# A nanobody against an actinomycete peptidoglycan-binding protein

We start with a nanobody whose CDR2 and CDR3 loops sit against a helix and the neighbouring loops of our target, a peptidoglycan-binding membrane protein from Actinomycetes. Every structure and binding effect we discuss is computed, and none is measured.

Here is the target: MLRRGSEGAEVVELELRLTQVGLYSRKAAGHYDEGVEDAVAAYQWQRGVQVAEHGVYDLVTRERLESETSQP

And here is the starting binder: EVQLVESGGGVVQPGGSLRLSCAASGFTIEDYALYWYRQAAGIERELIASIFNEYATYYVDSVKGRFTISRDNSENTMYLQMNSLRAEDTGLYYCAAADKRKAPLINEDAIDYWGQGTLVTVSS

Here is the predicted structure of the unmutated complex.
Amino acid sequence: MLRRGSEGAEVVELELRLTQVGLYSRKAAGHYDEGVEDAVAAYQWQRGVQVAEHGVYDLVTRERLESETSQP
Amino acid sequence: EVQLVESGGGVVQPGGSLRLSCAASGFTIEDYALYWYRQAAGIERELIASIFNEYATYYVDSVKGRFTISRDNSENTMYLQMNSLRAEDTGLYYCAAADKRKAPLINEDAIDYWGQGTLVTVSS
Repeated sequence: MLRRGSEGAEVVELELRLTQVGLYSRKAAGHYDEGVEDAVAAYQWQRGVQVAEHGVYDLVTRERLESETSQP
Repeated sequence: EVQLVESGGGVVQPGGSLRLSCAASGFTIEDYALYWYRQAAGIERELIASIFNEYATYYVDSVKGRFTISRDNSENTMYLQMNSLRAEDTGLYYCAAADKRKAPLINEDAIDYWGQGTLVTVSS
């Protein structure tokens, strides 16, 4: 689970996968900031993913995003 | 006071274009998902396009490739560019807003604010 304030390689992977689906355009710096949060929320909105917390990269959101993207 | 005010409706020939605007006041659109709905005579109001941010959009099949939704957070305004208009596009066009934390993709249940509508008439 990743959220606002998370850092590291898993955040870089998330940023790159969101770029693949056209919802993120910034450099993948590995910081879960407001921009990453908005992009995750947009993904959940667009795909109809039901989540406990919007903008939080939970297991359901991860499984969905990984199913339609290539490992960067 | 929160308001959404639509403008840009009018009478246009089939194949023509119109650009609708939805100006918001009393809140910042950056925190909201925004929607265009359409109501034709004798039909329930239906979603036609929505936008979560500058990258994430949704269109119903009947308008894909003809309509483009956009937003300008600095002008606090949403737009709908309508091209290749058809008679069946005639109707009252509403804008709507929902807080991003609960915003629906398709249904009206979580809409916070509605505009009053602008009329689009496509006739030969």

We number each chain sequentially, without an antibody numbering scheme. On the target helix, W45 meets the binder's S50, F52, A56 and L105, while target D38 pairs with binder N53 and K100. Binder Y55 reaches the target loop around L23. We compare each variant with the parent, meaning the best design so far.

## The helix from target D38 to Q46

We first change F to Y at position 52 and K to H at position 100. F52 rests against target A41, A42 and W45, and K100 forms a salt bridge with target D38. The predicted effect is strongly negative, and no reliable pose emerges. The added hydroxyl may crowd the helix, while histidine, usually neutral, probably weakens the charge pairing.

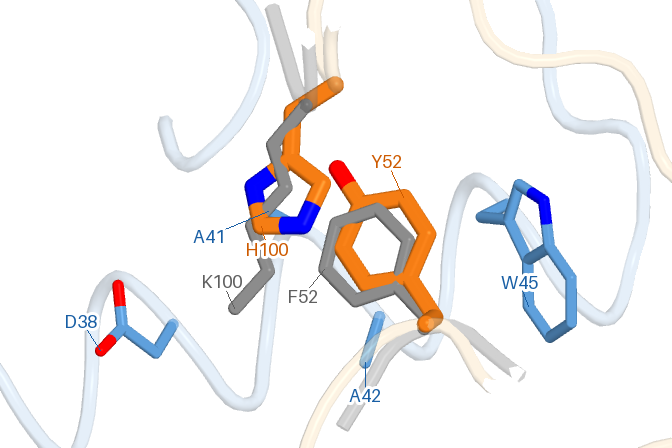
F to Y at position 52 and K to H at position 100, with old side chains gray, new ones orange, and target D38, A41, A42 and W45 blue. Each close-up shows one of several predicted models, with close polar atoms joined by dashes; the description keeps to bonds found in a majority of the models.

Next come R to G at position 101 and L to H at position 105. R101 has a backbone hydrogen bond to target H54, and L105 lies against target W45 and Q46. Here the predicted effect is negative. Glycine keeps that bond, and histidine touches Q46 and bonds to the W45 backbone, perhaps a poor exchange for leucine's nonpolar contact.

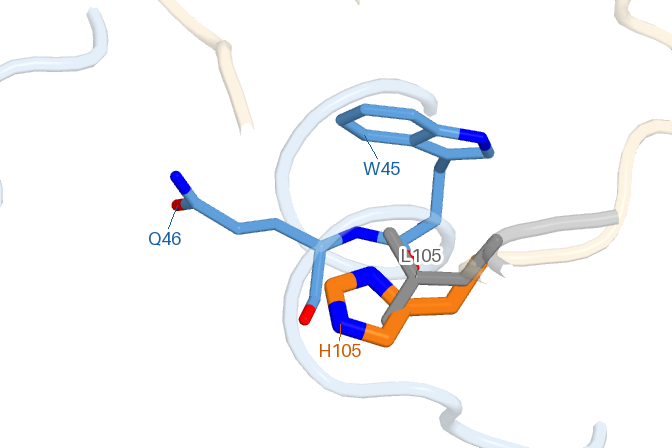
L to H at position 105, beside target W45 and Q46.

Now take I to L at position 51 with K to R at position 100. I51 only grazes target W45, while K100 pairs with target D38. We get a large negative predicted effect and no trustworthy pose. Arginine keeps the charge, so shape may matter at either position.

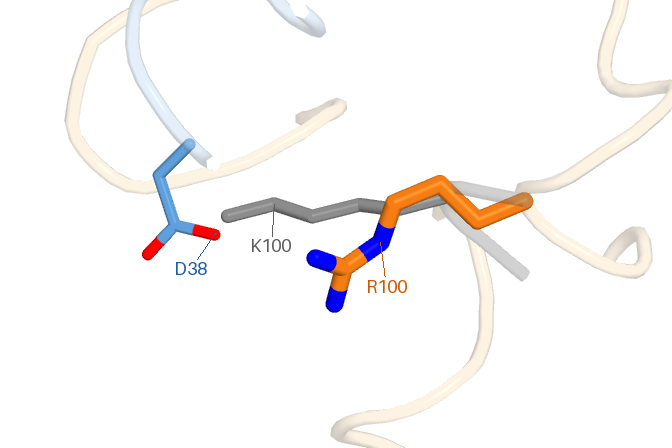
K to R at position 100, beside target D38.

What about N to W at position 53 and T to Y at position 57? N53 hydrogen-bonds to target D38, and T57 has a backbone bond to target Q46. The predicted effect is sharply negative. The binder cannot be placed reliably, possibly because bulky rings fit poorly where small polar residues sat.

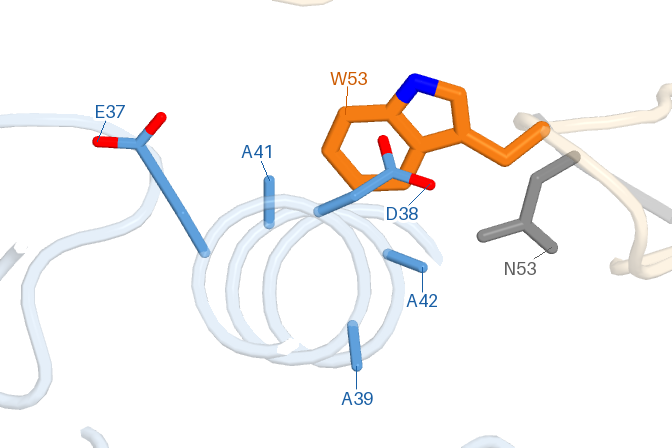
N to W at position 53, overlaid on the parent's pose near target D38, A41 and A42.

We return to R to G at position 101, now with L to F at position 105. The arginine bonds to target H54, and the leucine meets target W45 and Q46. This pair has a negative predicted effect. Phenylalanine keeps both neighbours, but glycine hardly reaches H54, perhaps because it loosens the loop.

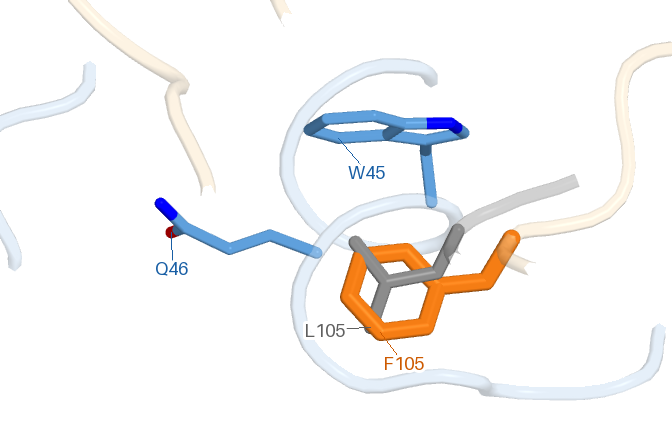
L to F at position 105, with target W45 and Q46.

Consider F to L at position 52 and L to E at position 105, where both original residues lean on target W45. The predicted effect is heavily negative, with no dependable pose. Losing a ring and putting a charge beside tryptophan could each undermine the packing.

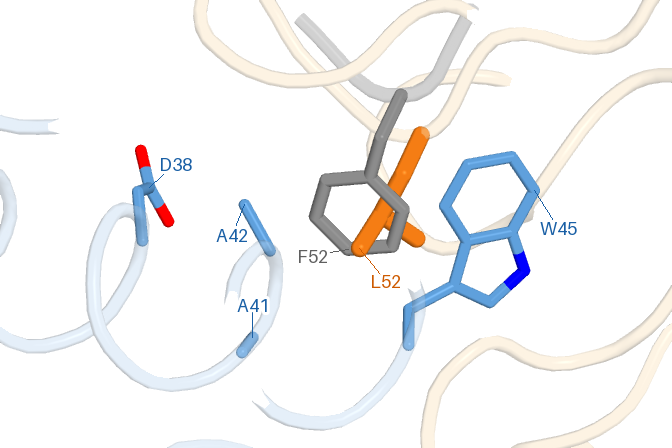
F to L at position 52, facing target A41, A42 and W45.

## Around target W45

Still working from the starting design, we change Y to N at position 58 and P to H at position 104. Y58 brushes target W45, and P104 makes a backbone hydrogen bond to it. The predicted effect is positive, and this variant becomes the parent. N58 has no steady contact and H104 only skims W45, but binder Y35 gains a hydrogen bond to W45, while R101 loses its bond to target H54. The benefit may therefore be indirect, with the loops settling differently around the tryptophan.

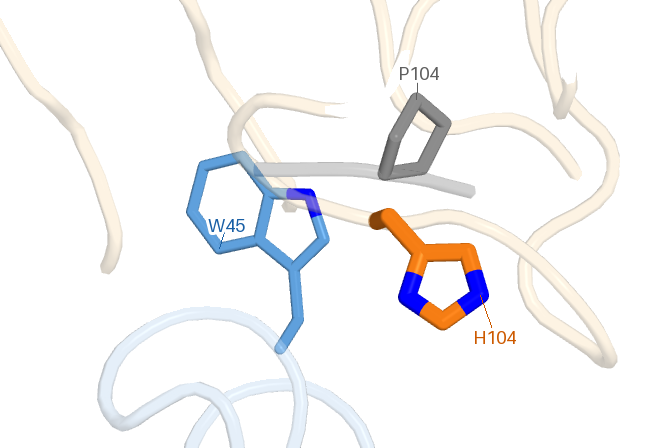
P to H at position 104, next to target W45.

From there we try K to L at position 102 and H to W at position 104. The old residues lightly touch target H54 and W45, respectively. The predicted effect comes out negative. L102 stays marginal, although W104 now lies against target V49, Q50 and H54. These contacts don't explain the loss.

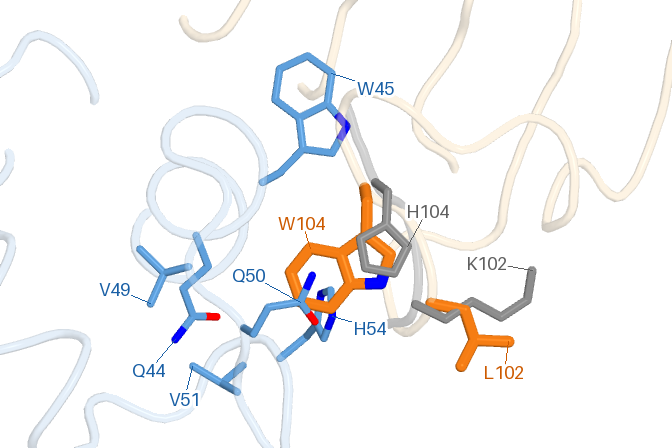
H to W at position 104 and K to L at position 102, near target W45, V49, Q50 and H54.

The next variant combines I to L at position 51 with F to Y at position 52. I51 skims target W45, and F52 covers target A41, A42 and W45. Its predicted effect is strongly negative, and its pose is uncertain. Tyrosine's hydroxyl may be unwelcome on this nonpolar patch.

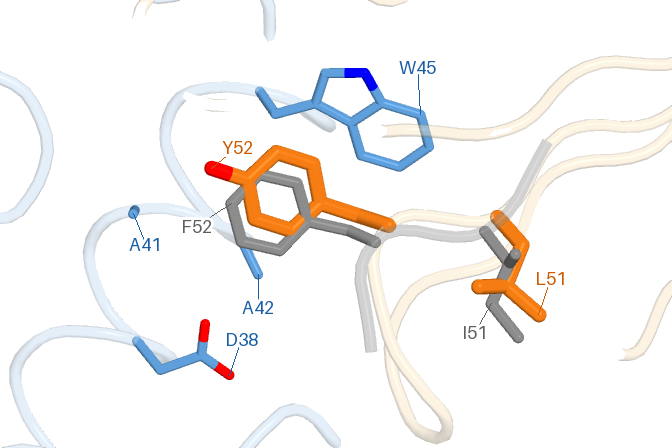
F to Y at position 52 and I to L at position 51, by target A41, A42 and W45.

Now we make K to R at position 102 and L to F at position 105. K102 grazes target H54, and L105 rests on target W45. We see a negative predicted effect. Both contacts persist, and binder N58 even gains packing against W45, so the contacts leave the cause open.

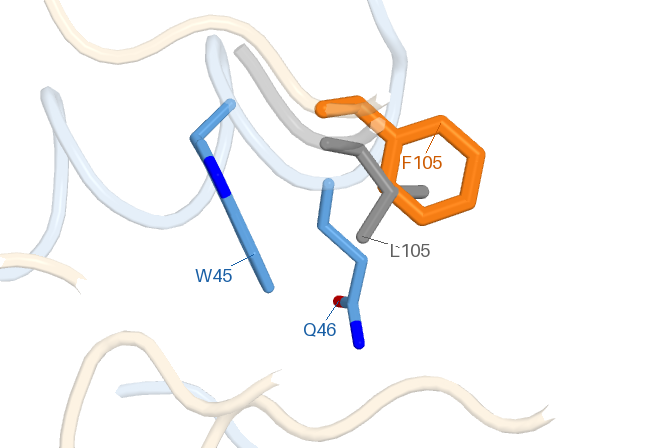
L to F at position 105, alongside target W45 and Q46.

Suppose we pair F to L at position 52 with K to Y at position 100. F52 covers the target's A41, A42 and W45, and K100 bridges to its D38. The predicted effect is large and negative. No reliable pose appears, plausibly because both the phenyl ring's packing and the charge pair are removed.

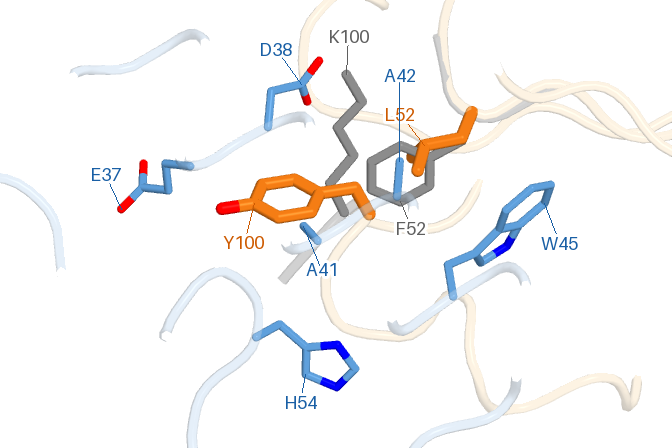
F to L at position 52 and K to Y at position 100, overlaid on the parent's pose near target D38, A41, A42 and W45.

Then we have S to M at position 50 and F to Y at position 52, both replacing residues that contact target W45. The predicted effect is markedly negative, again without a credible pose. There may be little spare room against the helix.

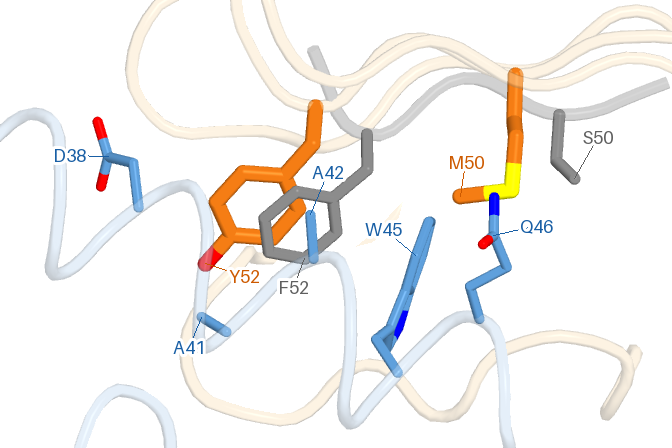
F to Y at position 52 and S to M at position 50, near target A41, A42, W45 and Q46.

## The target's L23 loop and the end of the helix

We turn to I to M at position 51 and Y to G at position 55. I51 brushes target W45, while Y55 lies against target L23 and S25 and hydrogen-bonds to S25. A strongly negative predicted effect follows. M51 remains peripheral, and G55 only grazes target G22 and L23, suggesting that this loop needs a side chain against it.

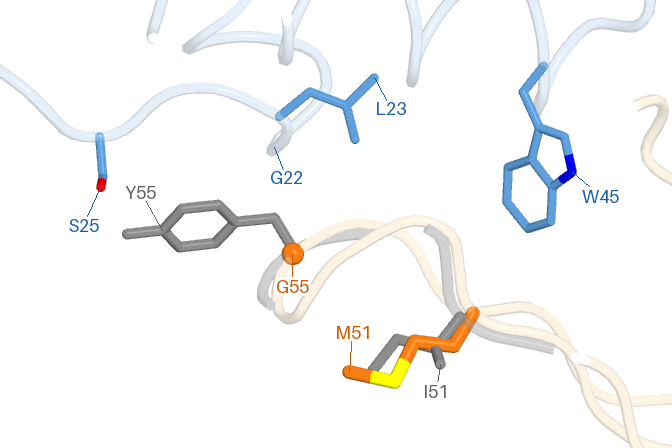
Y to G at position 55 and I to M at position 51, with target G22, L23, S25 and W45.

Next are E to P at position 54 and L to R at position 105. Binder E54 has no lasting contact, and L105 meets target W45. The predicted effect is negative. Arginine touches target W45 and Q46 and bonds to the Q46 backbone, but its charge, or proline's rigidity, may outweigh those contacts.

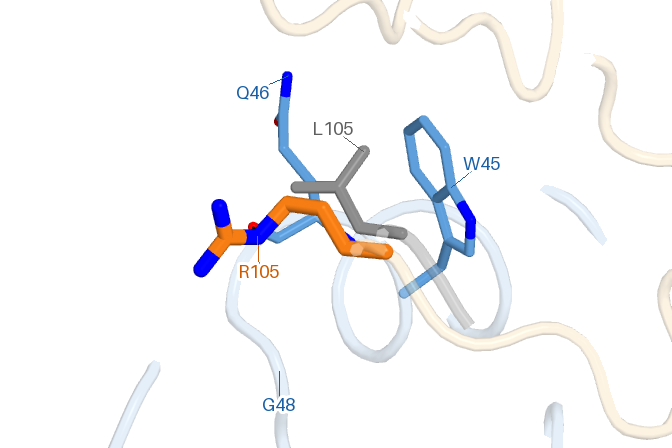
L to R at position 105, near target W45, Q46 and G48.

Now consider Y to L at position 55 and L to V at position 105. Y55 contacts target L23 and S25, and L105 contacts target W45. This time the predicted effect is positive, and we carry both substitutions forward. L55 gives up the S25 hydrogen bond and settles against target L23 and Y24. V105 meets target W45 and Q46, and R101 regains its backbone bond to target H54. Compact nonpolar side chains may fit better, though we cannot separate their contributions.

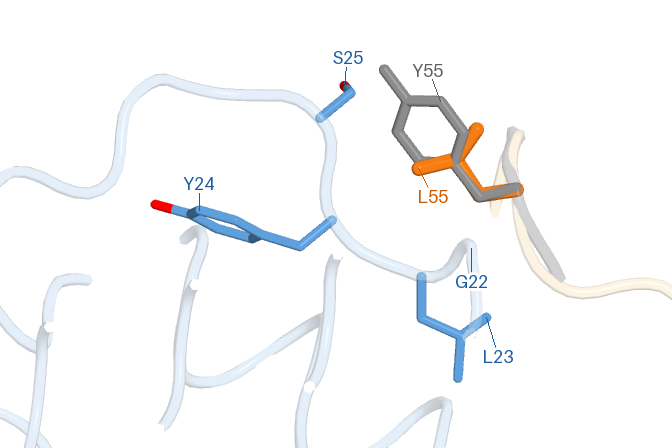
Y to L at position 55, beside target L23, Y24 and S25.

On this parent we make L to Y at position 55 and N to D at position 58. L55 touches target L23 and Y24, and N58 now skims target W45. The predicted effect is sharply negative. Tyrosine merely brushes target G22, and D58 has no steady contact. Tyrosine's earlier contacts do not return, so its fit probably depends on the surrounding residues.

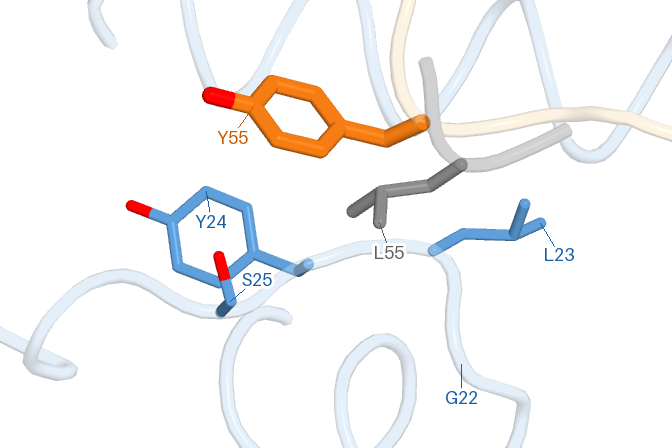
L to Y at position 55, beside target G22, L23, Y24 and S25.

Another variant has L to N at position 55 and V to Y at position 105. The leucine lies on target L23 and Y24, the valine on target W45 and Q46. Together they give a large negative predicted effect. N55 retains only L23, and Y105 meets target W45 and G48. Polarity at one site or bulk at the other could be responsible.

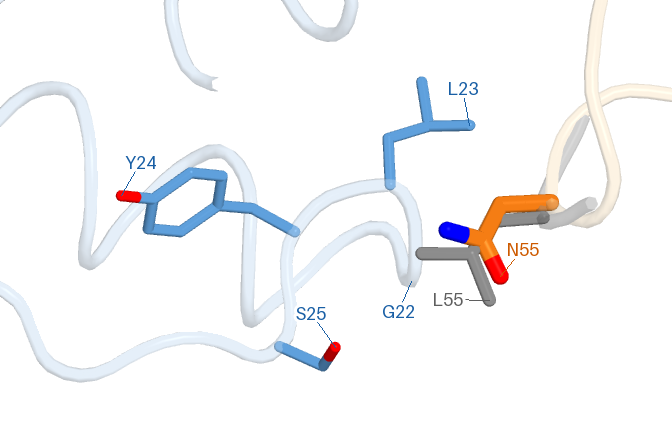
L to N at position 55, near target L23 and Y24.

What happens with S to L at position 50 and A to L at position 56? Both original residues sit against target W45. The predicted effect is heavily negative, and no dependable pose is found. Larger side chains probably crowd the tryptophan.

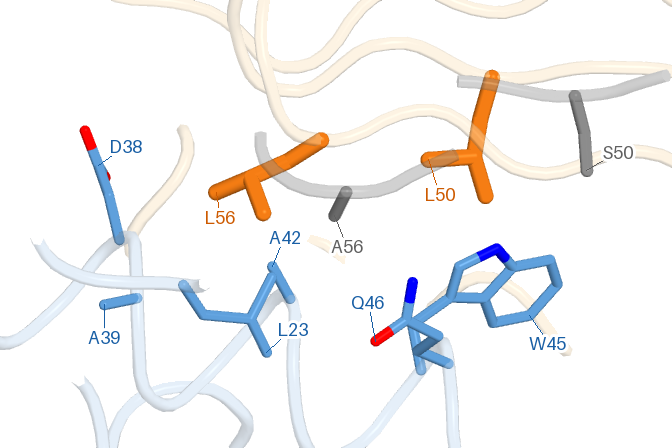
A to L at position 56 and S to L at position 50, near target A42, W45 and Q46.

We also try L to E at position 55 and V to L at position 105. L55 meets target L23 and Y24, and V105 meets target W45 and Q46. The predicted effect proves strongly negative. L105 keeps both neighbours, and E55 touches L23 and bonds to target S25, but the Y24 contact and R101's bond to target H54 disappear. A charged group may suit this loop poorly.

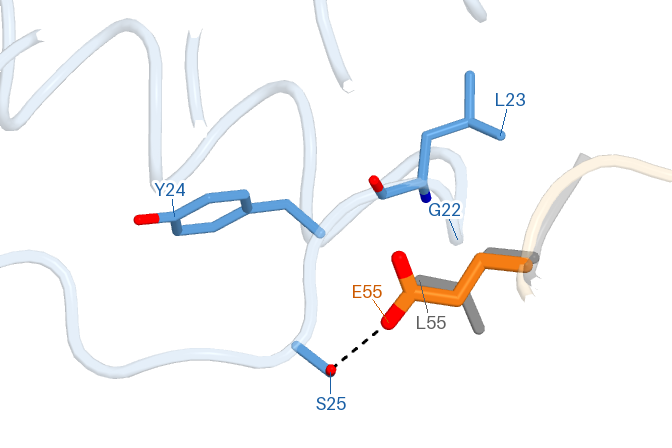
L to E at position 55, near target L23, Y24 and S25.

## The whole interface

Our best design carries Y to L at position 55, Y to N at position 58, P to H at position 104 and L to V at position 105. Against the start, the predicted effect is strongly positive, with moderate confidence in the modelled interface.

Here is its sequence: EVQLVESGGGVVQPGGSLRLSCAASGFTIEDYALYWYRQAAGIERELIASIFNELATNYVDSVKGRFTISRDNSENTMYLQMNSLRAEDTGLYYCAAADKRKAHVINEDAIDYWGQGTLVTVSS

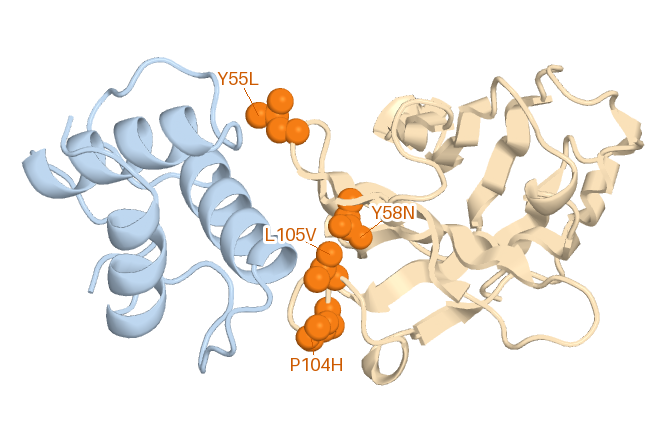
The final complex, with the target pale blue, the binder pale orange, and side chains that differ from the start as orange spheres.

So what does this target want? Our substitutions all come in pairs, so preferences at single positions are inferences. The predictions favor surrounding target W45 with small binder residues, A33, S50 and A56, along with a hydrogen bond from Y35 and the ring of F52, which also covers target A41 and A42. They favor keeping N53 and K100 opposite target D38, and the best design retains backbone bonds from T57 and R101 to target Q46 and H54.

They also favor compact nonpolar residues: leucine at position 55 against target L23 and Y24, and valine at position 105 against target W45 and Q46. They argue against replacing F52 or K100, enlarging positions 50, 53 or 56, putting glycine, asparagine or glutamate at position 55, and placing rings or charges at position 105.